The target is an HTH cro/C1-type domain-containing protein from Chromobacterium.

Target sequence: MLSMSTYGERVRDRRIELGMSQGELAKLIGAKNQSTVGNIETRNGSSRYTLQLSKALRVNYTWLETGEGEKEAPLQLDSTMGEGSVIVARDLEELAEMIGDLETERLHALIAKALDRHAKKKAP

Starting binder, a 64-residue minibinder: SNVIELTVKLEIEGIPLTLDIVITEKSIMIQINVDDDMYAILFKYEDGKIKIYMEDDDGFLVEV

Co-folded model of the target and the binder:
């Protein structure tokens, strides 16, 4: 009987399978510090980088997130891979209709935080 | 295999944002990209209800 793995263990074990250093993986996922991968690998819990990790490690997103389902994902370097759906939303209400009933107050707050940080980068 | 990946482009107060949204059977991840920064919120179905995870100061998703 296999033990349930943690999110961090799945990242670490797969990175090692692919012969990558933590620094190489950090670069592939766009993390600013290589310690980000080390921290991810030692914690039990989802990372904000799950999408990028699933692509860099060539694993299915759901498997990485939960440990369930098929582990291996197809290589995504092929030009025949369709681009994911790209849509333009006019405002947050249109976005909410597209993705159902999400708790949008927290999403709005996070967007506001991101915009505030953007303004501070431009001010100095 | 039952994963939907969407990219949504919008503009708020003249600032372009790109949202990458990943929908699975039991979760929705929304990544908000502004300039070179990325922020995330995760909605996850657990224990018969929707739980919300947001970044802590170290960038890890924790239940709020």
């Amino acid at each position: 009987m296999l033990s349930m793995s943690t999110y961090g263990e799945r990242v670490r074990d797969r990175r090692i399978e692919l012969g990558m250093s933590q620094g190489e993986l950090a670069k592939l996922i766009g993390a600013k510090n290589q310690s980000t991968v080390g921290n991810i690998e030692t914690r039990n819990g989802s990372s904000r980088y799950t999408l990028q990790l699933s692509k860099a490690l060539r694993v299915n997103y759901t498997w990485l997130e939960t440990g369930e389902g098929e582990k291996e994902a197809p290589l995504q370097l092929d030009s025949t891979m369709g681009e994911g759906s790209v849509i333009v939303a006019r405002d947050l209400e249109e976005l909410a209709e597209m993705i159902g009933d999400l708790e949008t107050e927290r999403l709005h707050a996070l967007i506001a935080k991101a915009l505030d940080r953007h303004a501070k980068k431009k001010a100095p | 295999s039952n994963v939907i990946e969407l990219t949504v482009k919008l503009e708020i107060e003249g600032i372009p944002l790109t949202l990458d949204i990943v929908i699975t059977e039991k979760s929705i991840m929304i990544q908000i990209n502004v300039d070179d920064d990325m922020y995330a919120i995760l909605f996850k179905y657990e224990d018969g209800k929707i739980k919300i995870y947001m970044e802590d100061d170290d960038g890890f998703l924790v239940e709020v």

The structures and binding effects described here, however plausible, are all computed rather than measured.

## Candidate 1: V3W + I32W

V3W + I32W in the binder is expected to lower affinity for the target. On binder strand 3, I32 sits against the target's helical residues L107, L110 and I111. Tryptophan gives these up for A114, which suggests that its ring fits the original site poorly. The binder's W3, in a loop, keeps target Y61 and adds N60. The starting design remains the running best.

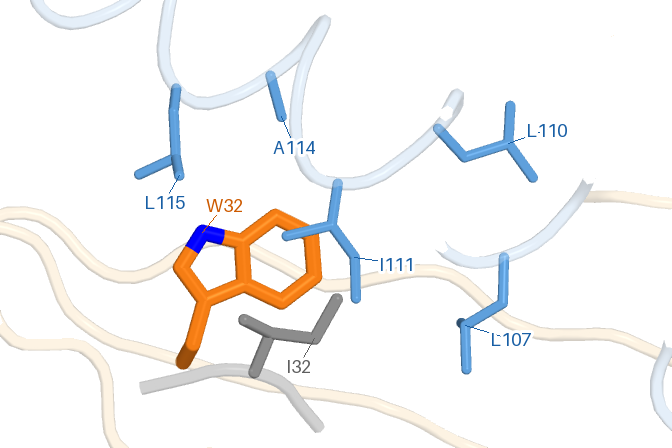
I32W beside target L107, L110, I111 and A114, with the old side chain in gray, the new one in orange and target residues in blue. Each close-up shows one of several predicted models, with close polar atoms joined by dashes; only those that persist from model to model count as bonds in the text.

## Candidate 2: I15V + M54F

Modelling I15V + M54F suggests better binding to the target. On binder strand 5, M54 contacts target R106 and L110, whereas phenylalanine lies along L110, K113, A114 and R117. A flat ring can cover a small alanine and the nonpolar stems of lysine and arginine, a plausible source of the gain. On strand 2, the shorter V15 loses target H118 and only grazes L115. Neither change is tested alone, and both are carried forward.

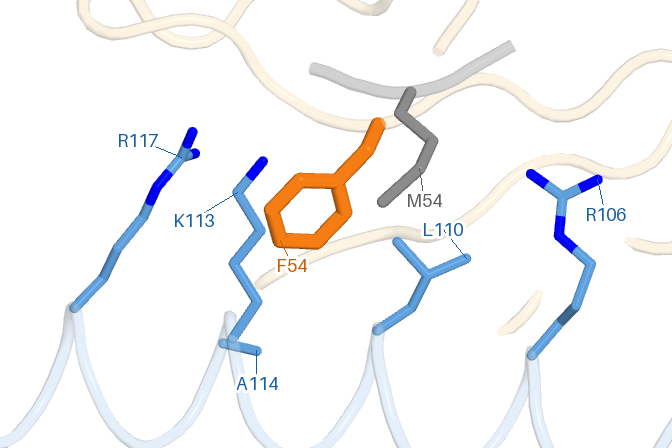
M54F with target R106, L110, K113, A114 and R117.

## Candidate 3: I23V + V34M + F54S

In the I23V + V34M + F54S variant, predicted recognition of the target is far poorer than in the running best. Serine keeps none of the ring's contacts with the target helix, and V23 no longer reaches target I99. Although M34 adds target A114 to L115 and H118, the lost nonpolar packing probably outweighs this. The changes are dropped.

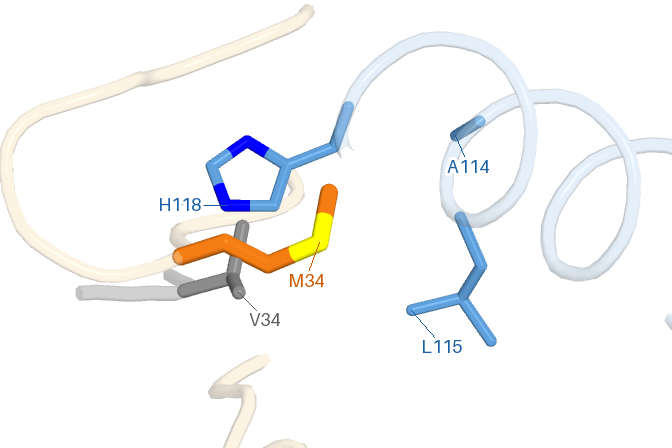
V34M with target A114, L115 and H118.

## Candidate 4: E5L + L61M

The computed effect of E5L + L61M is improved target engagement. On binder strand 6, M61 retains target S46 and S47, extends to R48 and forms a backbone hydrogen bond with S46. On strand 1, E5L trades a salt bridge to target K55 and packing against L51 for light contacts with those residues and several between M81 and S85. That salt bridge appears dispensable, and flexible methionine may help seat strand 6. Both changes join the running best.

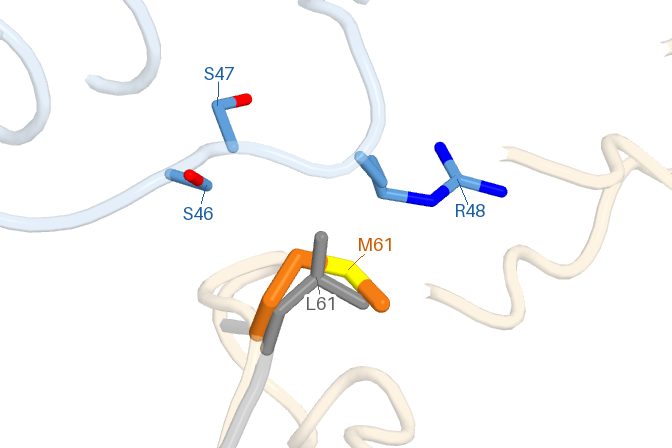
L61M alongside target S46, S47 and R48.

## Candidate 5: S1D + D57S

S1D + D57S is expected to reduce affinity. The binder's loop residue D57 forms a salt bridge with target R117, which neutral serine cannot replace. Binder position 1 only brushes target T62 with either side chain, so the lost charge pair is the likelier cause. The running best stands.

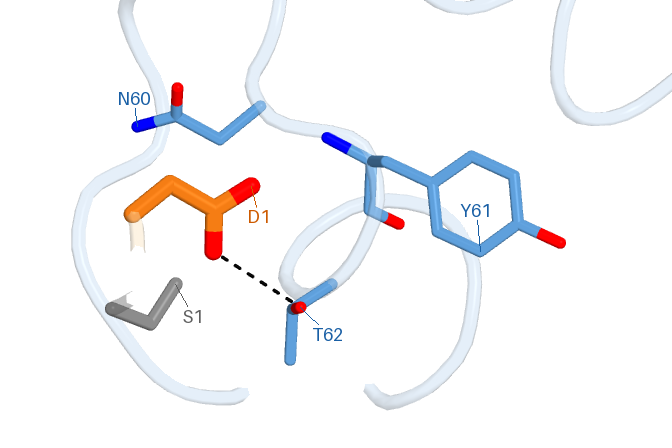
S1D near target N60, Y61 and T62.

## Candidate 6: I4Y + L42F

Modelling I4Y + L42F suggests poorer binding. Binder position 4 has no lasting target contact before or after. On strand 4, F42 rests against target E65, where leucine only skims S46 and E65, and the binder's M29 and K44 also gain contacts. These additions do not explain the decline, and neither change is kept.

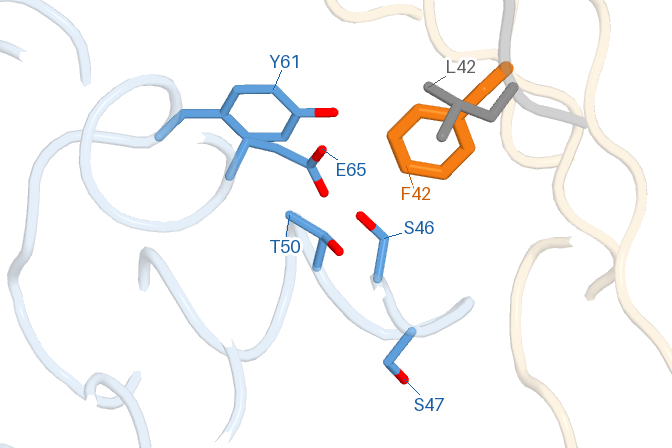
L42F with target S46, S47, T50, Y61 and E65.

## Candidate 7: I41L + F54Q

In the I41L + F54Q variant, predicted recognition is much poorer than in the running best. Glutamine leaves target K113, A114 and R117 and makes only glancing contact with R106 and L110. On binder strand 4, L41 spreads from target L110 to R106 and L107 as well, while the binder's L17 and V34 lose target L115. Removing the ring again looks costly, though L41 may contribute. Both changes are discarded.

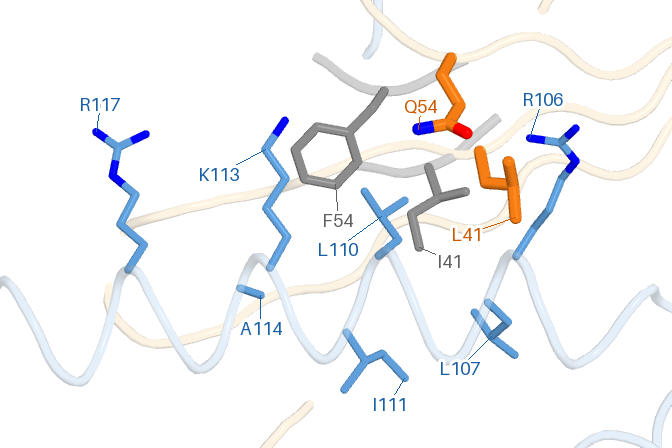
I41L + F54Q with target R106, L107, L110, K113, A114 and R117.

## Candidate 8: T7Y + K9Y + M38Y

With T7Y + K9Y + M38Y, computed target engagement is comparable to the running best. Binder positions 7 and 9 pair with target S85, I87 and A89 through backbone hydrogen bonds, which the tyrosines preserve. Y38 likewise keeps its backbone bond to target R48 while exchanging Y49 for Q52. Reliance on the main chain may explain why these positions accept such different side chains. The changes are not adopted.

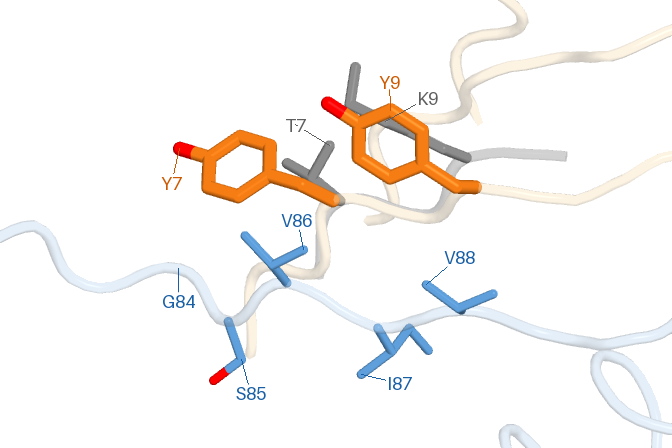
T7Y + K9Y along target G84, S85, V86, I87 and V88.

## Candidate 9: L19A + K44R + F54V

L19A + K44R + F54V is expected to lower affinity. The binder's A19 still meets target L95, and R44 keeps the salt bridge to target E65 while adding a hydrogen bond to S46. V54, however, loses the target helix. Hydrophobicity alone seems insufficient at position 54, since valine lacks the ring's reach. The running best is unchanged.

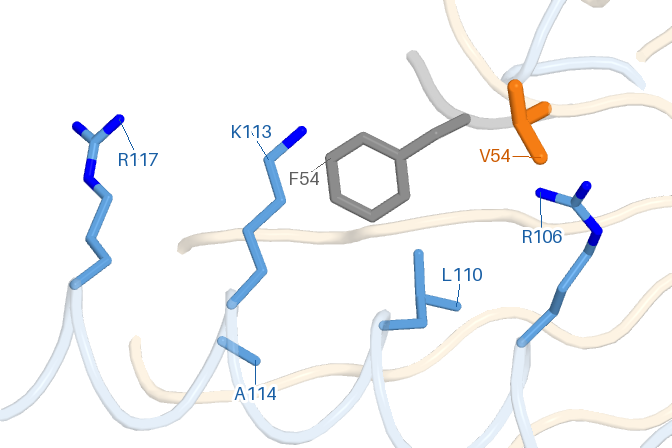
F54V with target R106, L110, K113, A114 and R117.

## Candidate 10: I12Q + F60H

Modelling I12Q + F60H points to weaker binding. Binder position 12 shifts from target L92 to L115, placing a polar amide against a leucine. On strand 6, H60 keeps phenylalanine's target partners, N39, I40 and R43, but with a smaller, more polar ring. Either change could weaken nonpolar packing, and both are dropped.

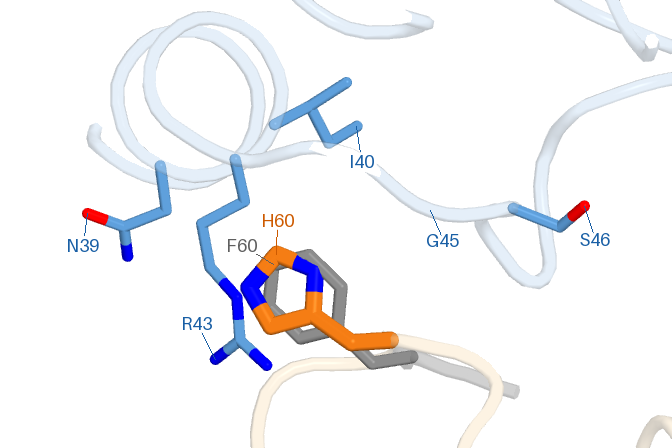
F60H beside target N39, I40 and R43.

## Candidate 11: Y45R + E55D

In the Y45R + E55D variant, predicted recognition is poorer than in the running best. The binder's R45 replaces tyrosine's packing against target D101 with a salt bridge. D55 keeps its bridge to target R48 and adds another to R117, while binder K44 loses its bridge to target E65. The contacts give no clear cause, though exposed charge pairs often barely repay the cost of shedding water. Neither change is retained.

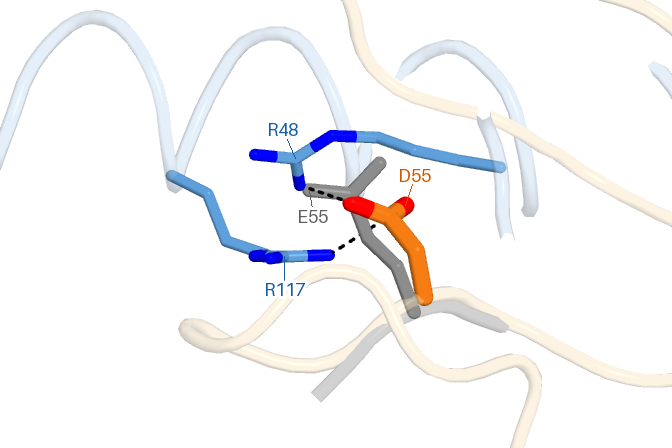
E55D with target R48 and R117.

## Candidate 12: L6I + I41H

The computed effect of L6I + I41H is greatly reduced target engagement. The binder's I6 gains firmer contact with target I87 and reaches L95, but its neighbours T7 and K9 lose backbone hydrogen bonds to target S85 and I87. Branching close to the backbone may disturb this strand pairing. H41 still meets target L110, now with a polar ring, which may also hurt. The running best stays.

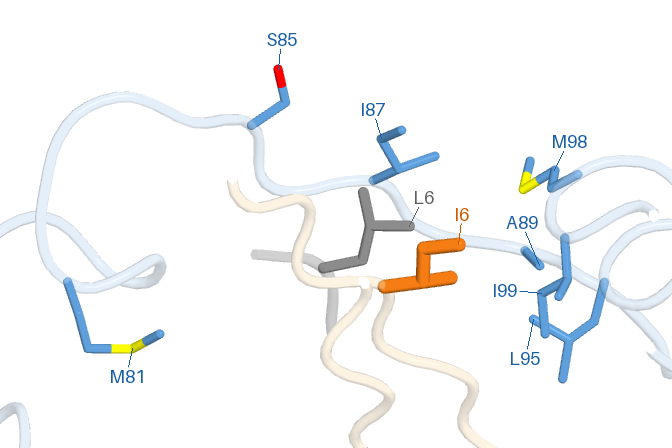
L6I among target S85, I87, A89 and L95.

## Candidate 13: E11R + G59T

E11R + G59T is expected to lower affinity sharply. The binder's R11 just reaches target R90, a like charge, where glutamate has no stable contact. T59 keeps glycine's backbone bond to target R48, but the adjacent binder F60 loses target I40. Repulsion or crowding is possible, though such small contact shifts hardly explain so large a drop. The changes are set aside.

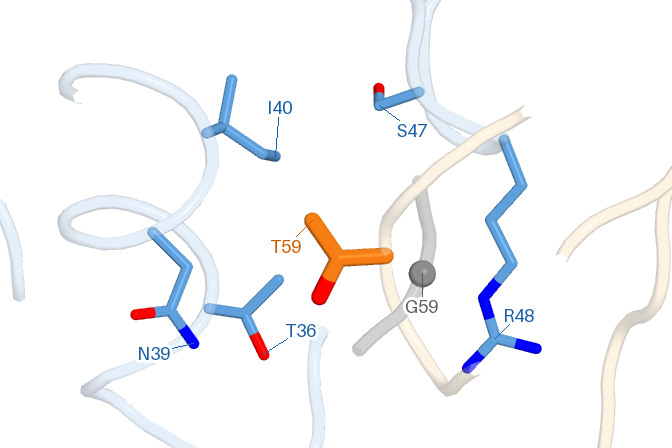
G59T near target N39, I40, S47 and R48.

## Candidate 14: L6V + Y45D

Modelling L6V + Y45D suggests far poorer binding. The binder cannot be placed reliably on the target, so only the old contacts offer clues. Binder Y45 lies against target D101, which would probably repel an aspartate. Binder L6 lightly touches target S85 and I87, and valine, like isoleucine, branches close to the backbone. Neither change goes forward.

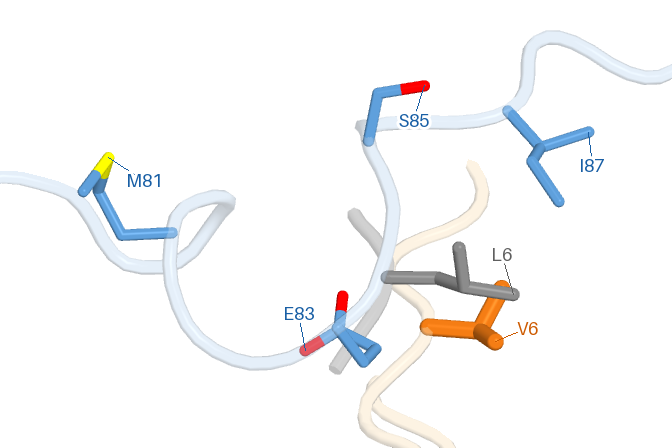
L6V with target M81, E83, S85 and I87.

## Candidate 15: L10I

In the L10I variant, predicted recognition is improved over the running best. On binder strand 1, leucine contacts only target A89, while isoleucine also reaches D91, L92 and L95. Nearby, binder I12 gains target I111 and binder E13 hydrogen-bonds to target H108, although binder V34 loses L115. This change stands alone, so the credit belongs to it. The two side chains are equal in size, which points to a better match of shape where the target's strand leads into a helix. L10I is carried forward.

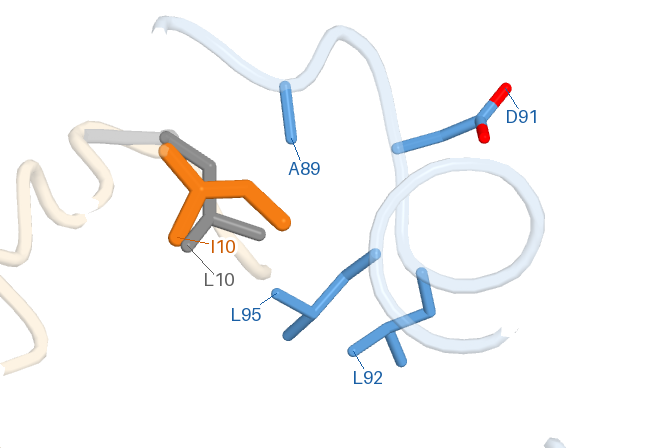
L10I with target A89, D91, L92 and L95.

## Candidate 16: V22W + I30V + M61N

With V22W + I30V + M61N, computed target engagement falls far below the running best, and no dependable bound arrangement emerges. Binder V22 fits against target L51 and Y61, where tryptophan may be too large. I30V shortens a side chain that scarcely reaches target I99 and L107, and M61N removes the methionine lying along target S46 to R48. Any of these could contribute, and all are discarded.

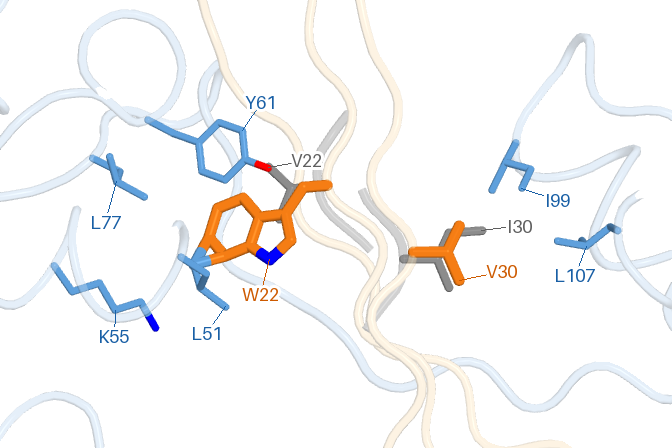
V22W + I30V with target L51, Y61, I99 and L107.

## Candidate 17: I12F + M29F + I50Q

I12F + M29F + I50Q is expected to raise affinity. The binder's F12 keeps target L92 and I111 and adds H108, A112 and L115, spanning a largely nonpolar patch between helices. On strand 3, F29 settles against target R48, T50 and Y61, where methionine makes only faint contacts. On strand 5, Q50 hydrogen-bonds to target R106 and the backbone of D101, which isoleucine's side chain cannot do. Each change plausibly helps, but their shares cannot be separated. This becomes the running best.

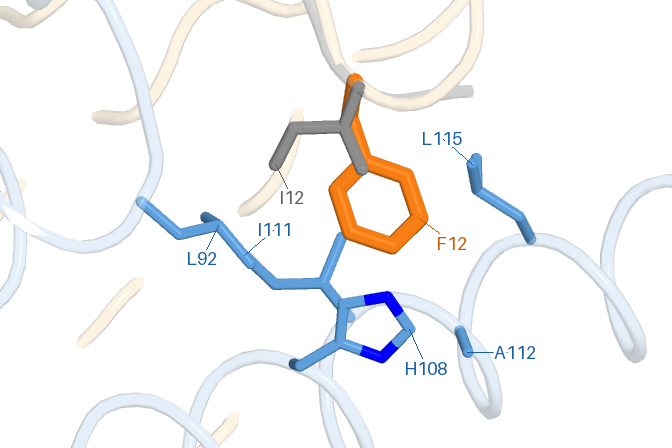
I12F among target L92, H108, I111, A112 and L115.

## Candidate 18: I28L + D37Q

Modelling I28L + D37Q suggests essentially unchanged binding. The binder's L28 covers target I99 and L102 just as isoleucine does. Q37 stays against target H118 but loses the hydrogen bond to it and the salt bridge to K121, so these polar links may matter little. The running best is retained.

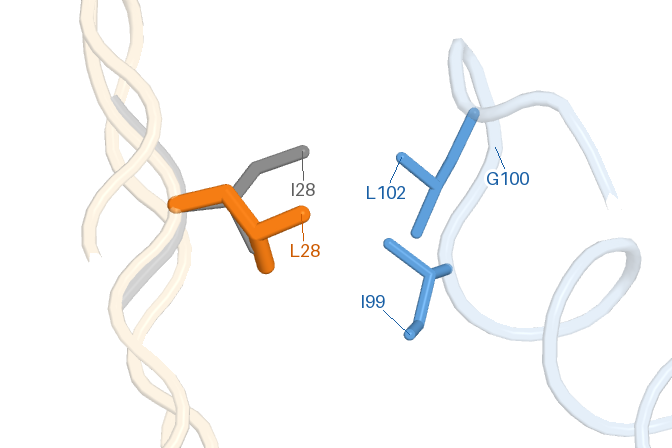
I28L beside target I99, G100 and L102.

## Candidate 19: V22L + Y39D

In the V22L + Y39D variant, predicted recognition is far poorer than in the running best. On binder strand 4, Y39 covers target A114, R117 and H118 and hydrogen-bonds to the histidine. Aspartate instead touches L110 and forms a salt bridge with R117, apparently a poor exchange for the ring. L22 keeps target L51 and Y61, though its extra bulk may shift the binder. Strand 1 also loosens, with binder K9 losing its backbone bond to target A89. Both changes are dropped.

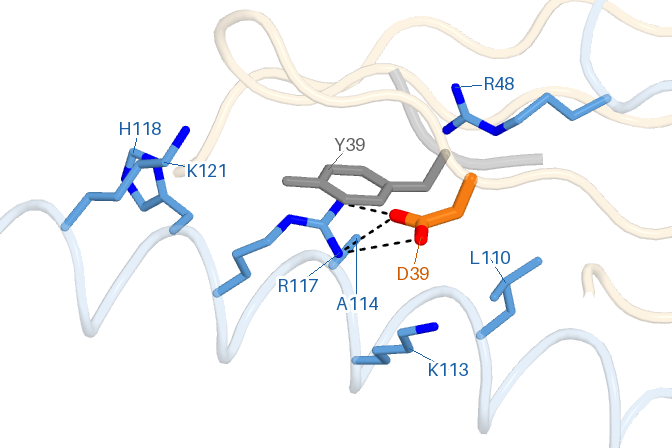
Y39D with target L110, A114, R117 and H118.

## What this target wants

The overall best is candidate 17, which carries E5L + L10I + I12F + I15V + M29F + I50Q + M54F + L61M and is predicted to bind far better than the starting design.

Final sequence: SNVILLTVKIEFEGVPLTLDIVITEKSIFIQINVDDDMYAILFKYEDGKQKIYFEDDDGFMVEV

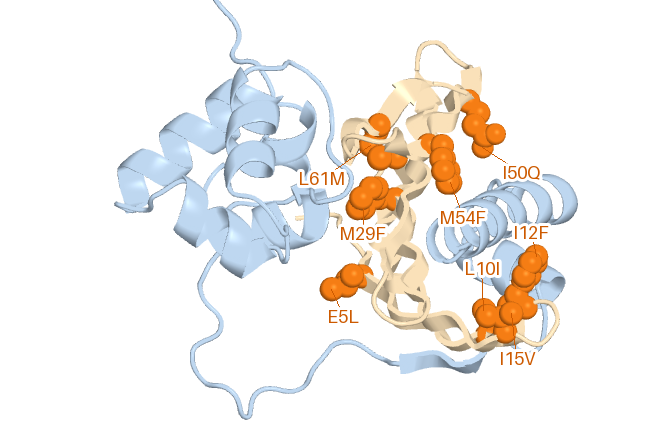
The whole final complex, with the target in pale blue, the binder in pale orange and the side chains that differ from the start as orange spheres.

The predictions favor a binder that pairs its backbone with the target's, through binder positions 7 and 9 at target I87 and A89, and positions 59 and 61 at target R48 and S46. Positions 7 and 9 tolerate tyrosine, but their neighbours appear more selective, with leucine preferred at 6 and isoleucine at 10. On strand 6, the favored set is G59, F60 and M61.

Against the target's helices, the predictions favor aromatic binder residues: F12 between target L92 and I111, F29 by T50 and Y61, and Y39 and F54 around A114 and R117. Aliphatic side chains suit the binder's V22, I32 and I41. Near the target's charged residues, the favored binder keeps Y45 and Q50 by D101, and D57 near R117.

The changes to avoid, by these predictions, are removing the rings at binder positions 39, 45 and 54, enlarging 22 or 32, and putting polar side chains at 12, 41, 60 or 61. Variants that trade a ring for a salt bridge fare worse. Apart from L10I, each of these preferences is inferred from changes made in combination.